# Designing a minibinder against a bacterial LUD domain protein

The target was a LUD domain-containing protein from bacteria.

Target sequence: MNKFEFASIWHKETVLEELSVRLTKRGFNPVILNTADTIKDFISQTIPADATVGLGGSVTLRELEIDVLLKSRGNIVFDHWDSSKSPEENIATRRRQLTSDYFLTSINAVTIDGELVNIDGAGNRVASMIFGPKHVIAIVGYNKIAGSRDEAIRRVKNVASAKNCKRLGMNTPCAKKGFCLDCKYPVSACRVTTIIDYKPMLTEFTIILSALDLGY

Starting 94-residue minibinder: MFSAFYYEFLIYSDMRVLLRMLRHGDDERDVDFAIEKLERSVRKLERKGGKLSEKEKFEEIIRRLERELEKYDSEKVRKKLRRVLRKIKRLLRR

The two are predicted to dock like this:
Amino acid sequence: MNKFEFASIWHKETVLEELSVRLTKRGFNPVILNTADTIKDFISQTIPADATVGLGGSVTLRELEIDVLLKSRGNIVFDHWDSSKSPEENIATRRRQLTSDYFLTSINAVTIDGELVNIDGAGNRVASMIFGPKHVIAIVGYNKIAGSRDEAIRRVKNVASAKNCKRLGMNTPCAKKGFCLDCKYPVSACRVTTIIDYKPMLTEFTIILSALDLGY
Amino acid sequence: MFSAFYYEFLIYSDMRVLLRMLRHGDDERDVDFAIEKLERSVRKLERKGGKLSEKEKFEEIIRRLERELEKYDSEKVRKKLRRVLRKIKRLLRR
């Protein structure tokens, strides 16, 4: 570690630990796991092999190859990113996520105060985070932490949504410019904004915090 | 139903959070809530017949918690956390 890195490492670690306190006070179950291997080990040991698992539309999950891990273990996985499915089959897959034993996802932004901020197009990810699955496990890279609700929403629109719209080949202004221009209905993919303040009463909610930069 | 390994990770995470709160002199209400959360996680592991597998890791964080607890100005908090730590020590011996 060179003489300039110690403050950056300290900052990252300190922010994650402080956020863990704030998330705990809000009823969430935070855990800090700083490598892809420790994250995958945690998931393998937490989720029984006979459990059903819904996957949110998350680049984080696919960068970590969580979809591959779960399928290789023999879990029944409801993954709507399978392009070979008909539109009707894709909708059915998204609906099955609501009744899965576990729902795995990322979060678009988390405020330093422990609020979870997401902006969805179809809404299936935020629906499954709010109610349905017995246990939500969300994976949050350091790059997702924001200082306030307003900053979180701007991060999602300027960064996550722009990248996602480009990935999907959408003709949105953000997919052309790389930042949000506050486009309107019907062009906008930003259809549902949610803030989760506290652990939903009927859902176990684990938040994996990581020093890694993950997803969008 | 969650695995015993999940509750072991959760217990350690709860202890880390509590250690930070004690070191920073957090309000008694918040510390009390964190102790109760830790105790619930411990009870869930006990009900599953589980044990704590990473003995050195847990022994170290117990020592750190005990050190910070002696500095904390609340007899109620000290008594409650010592009770929970005794339960955790019992799990370590299994």

The target site combined a helical face (including Glu17, Glu18, Val21, Thr24 and Lys25), neighbouring strands (including Asn29, His135, Glu204 and Thr206) and a helical patch at Phe42, Gln45 and Thr46. The binder met it with its first two helices and adjoining loops.

Every structure, and every gain, loss or tie described here, was computed rather than measured. Each variant was made from the running best, initially the starting design, and compared with it.

## 1. D30L

D30L, in the binder's second helix, was predicted to be deleterious. Asp30 had packed against target Lys25 and formed a salt bridge with it. Leucine kept the packing but apparently offered too little in exchange for the charge pairing.

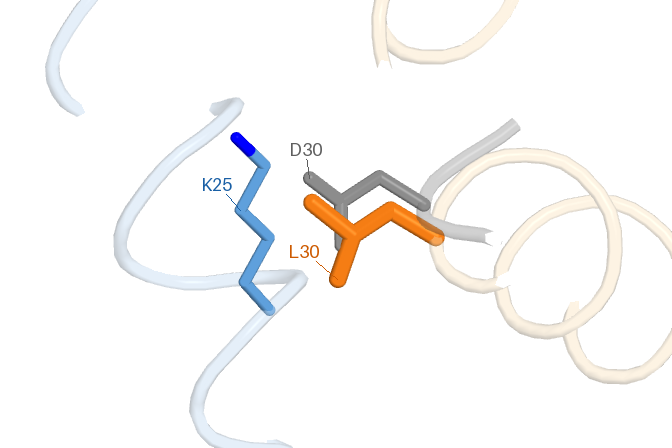
D30L beside target Lys25, with the old side chain gray, the new one orange and target residues blue. Here and below, any dashes link polar atoms that lie close in one sampled model; only those that persist from model to model count as bonds in the text.

## 2. K37L

The K37L variant, altered further along that helix, ranked worse. Lys37 had rested on target Thr24 and hydrogen-bonded to target Asn29. Leucine, shorter and unable to donate a side-chain hydrogen bond, only grazed Thr24.

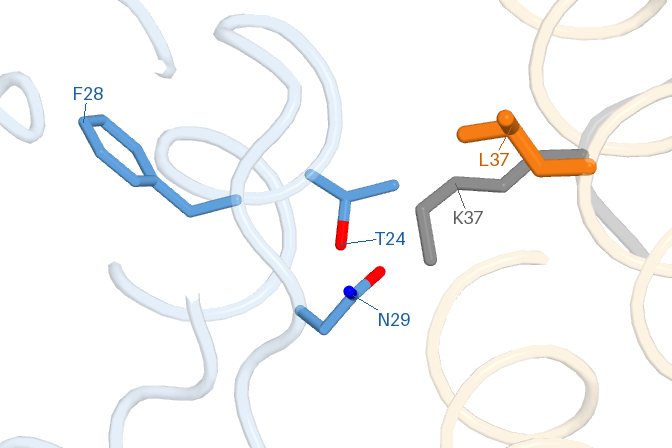
K37L with target Thr24, Phe28 and Asn29.

## 3. K37T

K37T gave a far poorer predicted binder. The variant could not be placed reliably on the target, so its contacts were unknown. Threonine is polar, but was probably too short to span the distance that lysine covered to target Asn29.

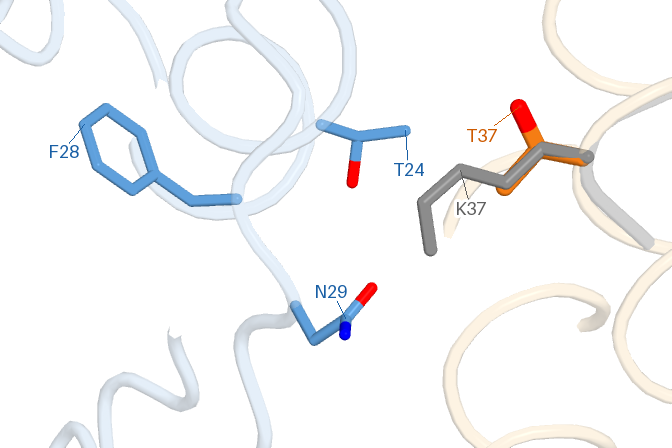
K37T laid onto the earlier design's pose, with target Thr24, Phe28 and Asn29.

## 4. S3P

S3P, in the binder's N-terminal loop, was predicted to be neutral. Serine's hydrogen bond to the backbone of target Gln45 gave way to proline packing against target Thr46. Either the exchange was even or neither contact mattered much.

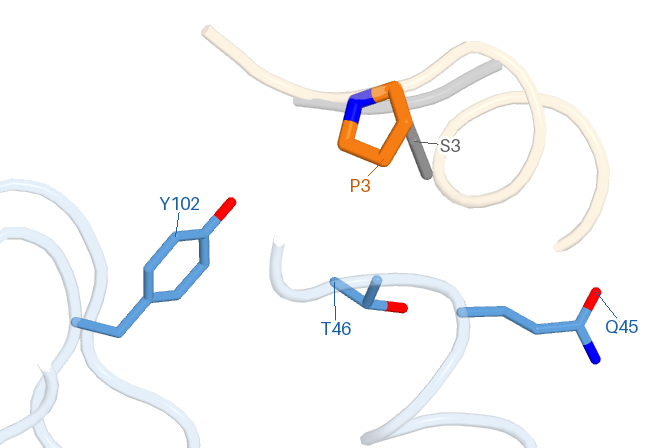
S3P with target Gln45, Thr46 and Tyr102.

## 5. Y6S

The predicted effect of Y6S, in the first helix, was negative. Tyr6 had hydrogen-bonded to target Asn29 and Thr206 while packing on Phe42 and Thr46. Serine instead bonded locally to target Thr46 and the Gln45 backbone, and kept only the Thr46 packing.

Binder Phe2 also lost target Tyr102 and Glu204, and binder Leu10 lost Asn29, although binder Ser13 and Lys37 gained some packing. Tyrosine's ability to link the helical patch to the strands was probably worth more than these replacements.

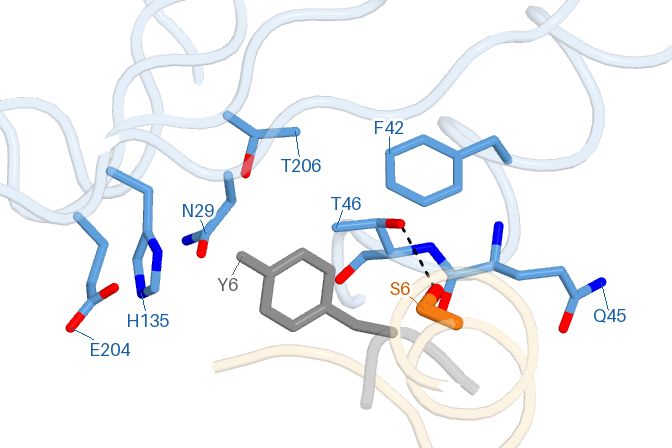
Y6S with target Asn29, Phe42, Gln45, Thr46, His135, Glu204 and Thr206.

## 6. K37I

With K37I, the binder was predicted to bind more weakly. Like leucine, isoleucine made only glancing contact with target Thr24 and had no hydrogen bond to Asn29. A branched hydrocarbon seemed a poor substitute for a long chain with a polar tip.

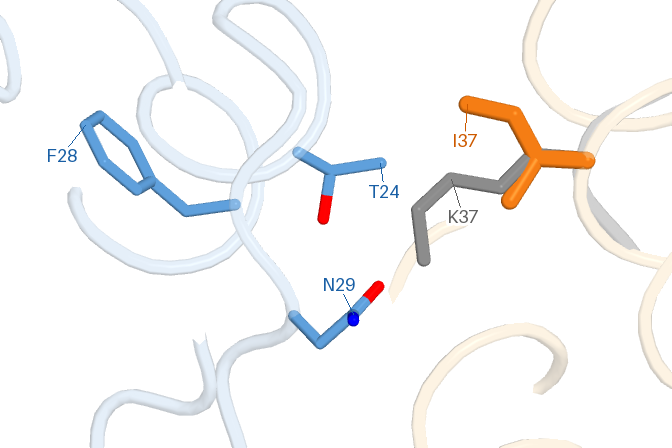
K37I with target Thr24, Phe28 and Asn29.

## 7. R20E

R20E, in the first helix, ranked worse. Arg20 had formed salt bridges with target Glu17 and Glu18 and packed against them and Val21. Glutamate touched only Glu17, bringing like charges together. A new contact between binder Met21 and target Lys25 apparently could not offset this switch from attraction to repulsion.

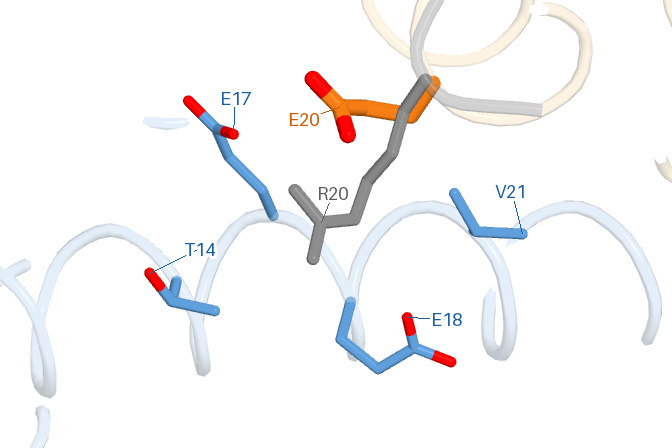
R20E with target Thr14, Glu17, Glu18 and Val21.

## 8. A34V

A34V, in the second helix, was predicted to be beneficial and became the running best. Alanine had made no consistent contact with the target, whereas valine reached target Thr24, plausibly filling a small gap with nonpolar surface. Binder Met21 also gained packing on target Lys25, while binder Asp26 lost its salt bridge to that lysine.

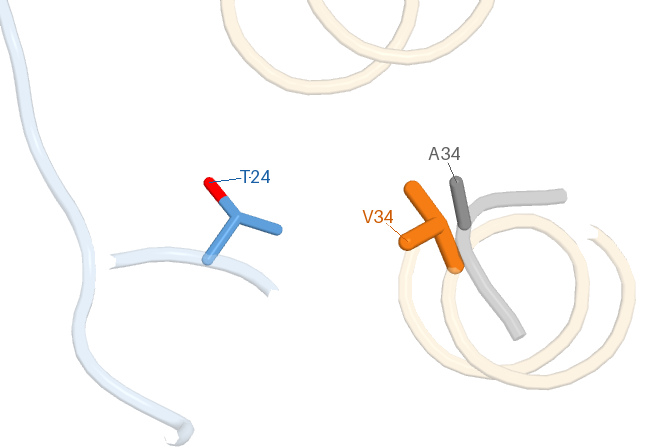
A34V beside target Thr24.

## 9. F5Y

F5Y, in the first helix, ranked about level with the running best and was not kept. Either ring packed against target Phe42 and Gln45, and the added hydroxyl found no hydrogen-bonding partner on the target.

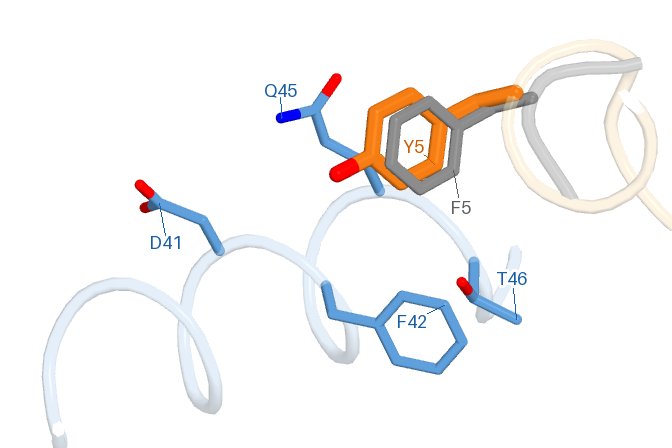
F5Y with target Asp41, Phe42, Gln45 and Thr46.

## 10. V17L

The V17L variant, also altered in the first helix, was predicted to bind far more weakly. Valine had nestled against target Ser20, Val21 and Thr24, and leucine lost Ser20. Binder Arg20 came away from target Val21, Met21 from Lys25, and Val34 from Thr24, which binder Phe33 now touched. Such widespread change suggested that the longer side chain crowded a snug site and displaced its neighbours.

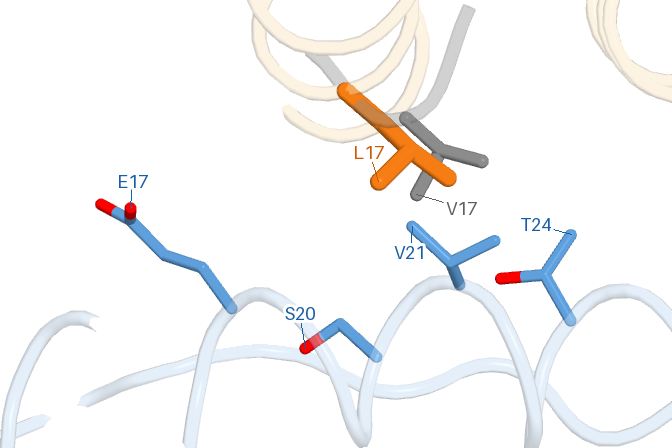
V17L with target Glu17, Ser20, Val21 and Thr24.

## 11. K37E

K37E had a strongly negative predicted effect. No dependable binding arrangement emerged, so there were no contacts to compare. Glutamate reverses lysine's charge and lacks its reach and donor group, but the charge reversal alone could not be singled out, since uncharged replacements had also ranked worse.

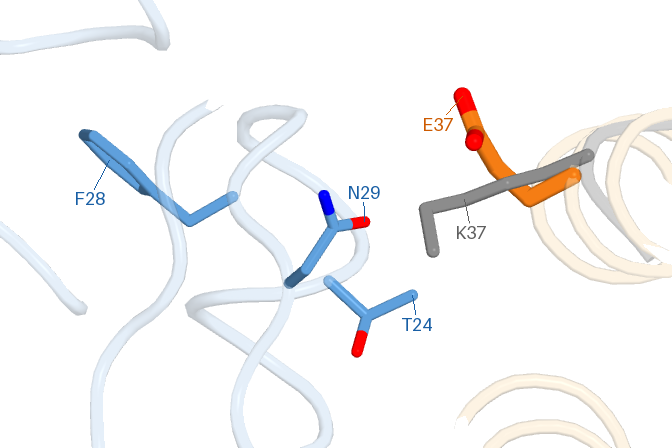
K37E with target Thr24, Phe28 and Asn29.

## 12. D30W

D30W gave a better predicted binder and joined A34V in the running best. Tryptophan packed against target Lys25 without aspartate's salt bridge, while binder Asp26 regained its own bridge to that lysine. Binder Met21 lost contact with Lys25, and binder Phe9 with target Val31 and Leu33.

A broad aromatic ring can cover a lysine side chain and attract its positive charge, which may explain why tryptophan compensated where leucine had not. The leucine variant lacked A34V, however, so the comparison was imperfect.

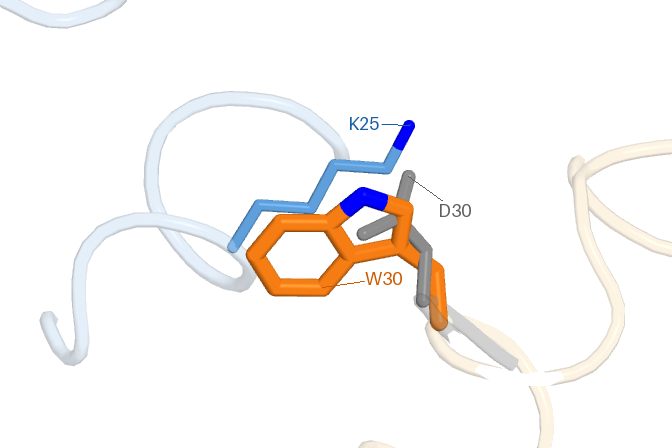
D30W beside target Lys25.

## 13. K51R

The predicted effect of K51R was negligible, and it was not retained. Neither lysine nor arginine made lasting target contact from this binder loop, and the charge was unchanged.

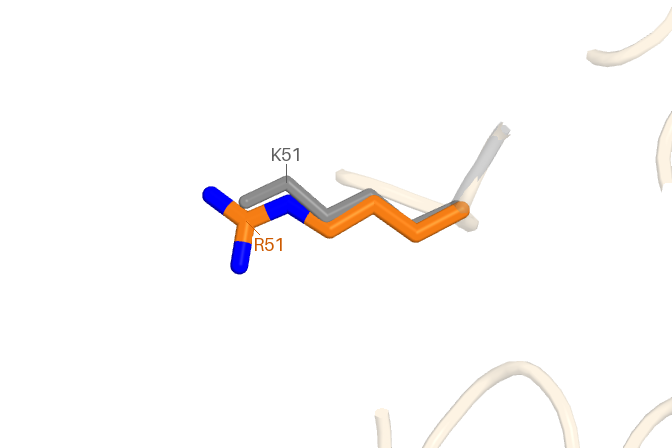
K51R, with no target residue close enough to be drawn.

## 14. F2Y

F2Y, in the N-terminal loop, was predicted to be neutral and was set aside. Tyrosine lay against target Tyr102, His135 and Glu204, just as phenylalanine had. Elsewhere, binder Phe9 regained target Leu33, binder Tyr6 lost packing on Glu204, and binder Arg20 lost its salt bridge to Glu17, with no evident net effect.

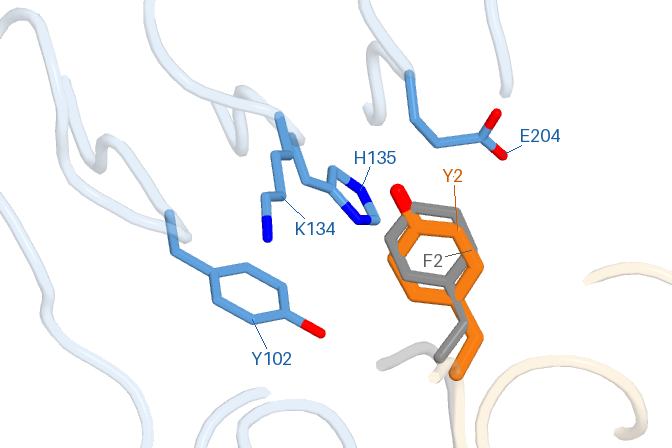
F2Y with target Tyr102, Lys134, His135 and Glu204.

## 15. F9Q

With F9Q, in the first helix, the design was predicted to bind more tightly and became the running best. Glutamine packed against target Phe42, as phenylalanine had, and made no new hydrogen bond to the target. The contacts therefore did not explain the gain, though they showed that an aromatic ring was not required here.

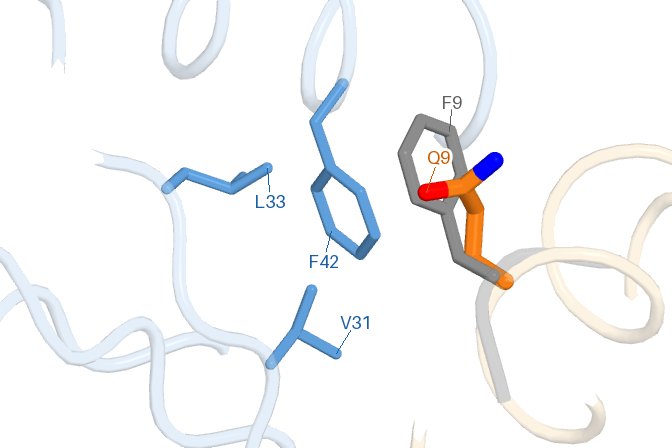
F9Q with target Val31, Leu33 and Phe42.

## 16. F5Y

F5Y, now made alongside Trp30 and Gln9, again ranked about the same and was not adopted. Packing against target Phe42 and Gln45 was preserved, suggesting that the hydroxyl still added little.

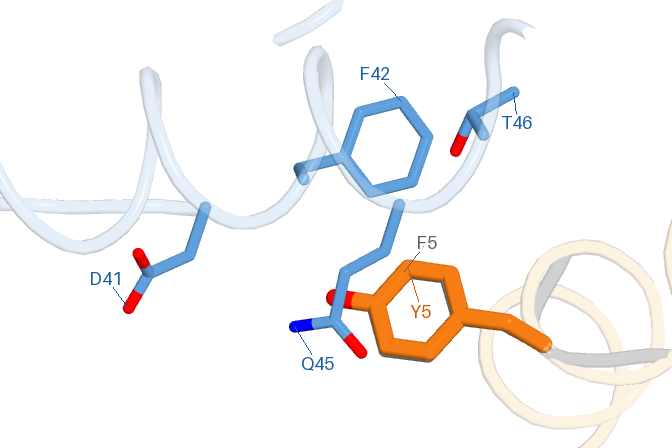
F5Y with target Asp41, Phe42, Gln45 and Thr46.

## 17. F2G

F2G left predicted binding essentially unchanged and was not carried forward. Phe2 had packed against target His135 and Glu204, whereas glycine merely brushed target Tyr102. Losing a whole ring without penalty implied that these contacts at the binder's tip contributed little.

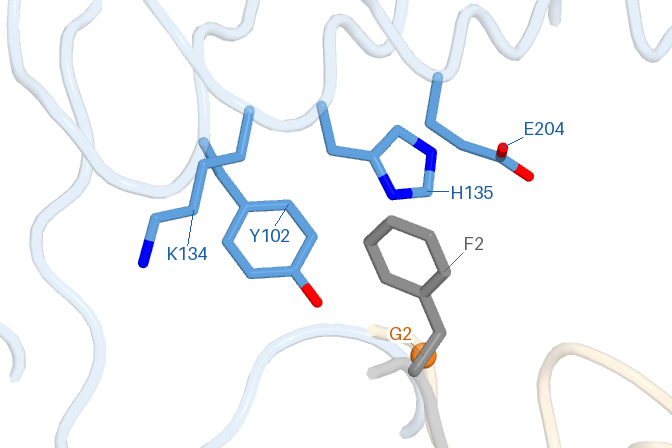
F2G with target Tyr102, Lys134, His135 and Glu204.

## What this target wants from a binder

The best design overall carried A34V, D30W and F9Q, and ranked far better than the start, with a confidently predicted interface.

Final sequence: MFSAFYYEQLIYSDMRVLLRMLRHGDDERWVDFVIEKLERSVRKLERKGGKLSEKEKFEEIIRRLERELEKYDSEKVRKKLRRVLRKIKRLLRR

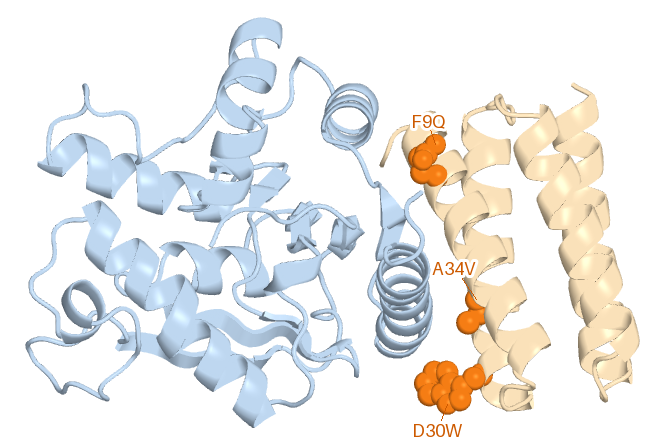
The final complex, with the target pale blue, the binder pale orange and side chains that differ from the start as orange spheres.

The predictions favored a close fit to the target's helical face: compact valines at binder position 17, against target Ser20, Val21 and Thr24, and at position 34, against Thr24. They favored positively charged Arg20 opposite target Glu17 and Glu18, and the broad ring of Trp30 against target Lys25.

Toward the strands, they favored long side chains with hydrogen-bonding tips. Binder Lys37 reached target Asn29, and binder Tyr6 bonded to target Asn29, Glu204 and Thr206 while packing on Phe42 and Thr46. Glutamine was preferred to phenylalanine at binder position 9, for unclear reasons, and positions 2, 3, 5 and 51 tolerated the mutations tried.

The changes to avoid, according to the predictions, were extra bulk at binder position 17, negative charge at 20, a small side chain at 6, leucine at 30, and shorter replacements for Lys37, whether nonpolar, polar or acidic.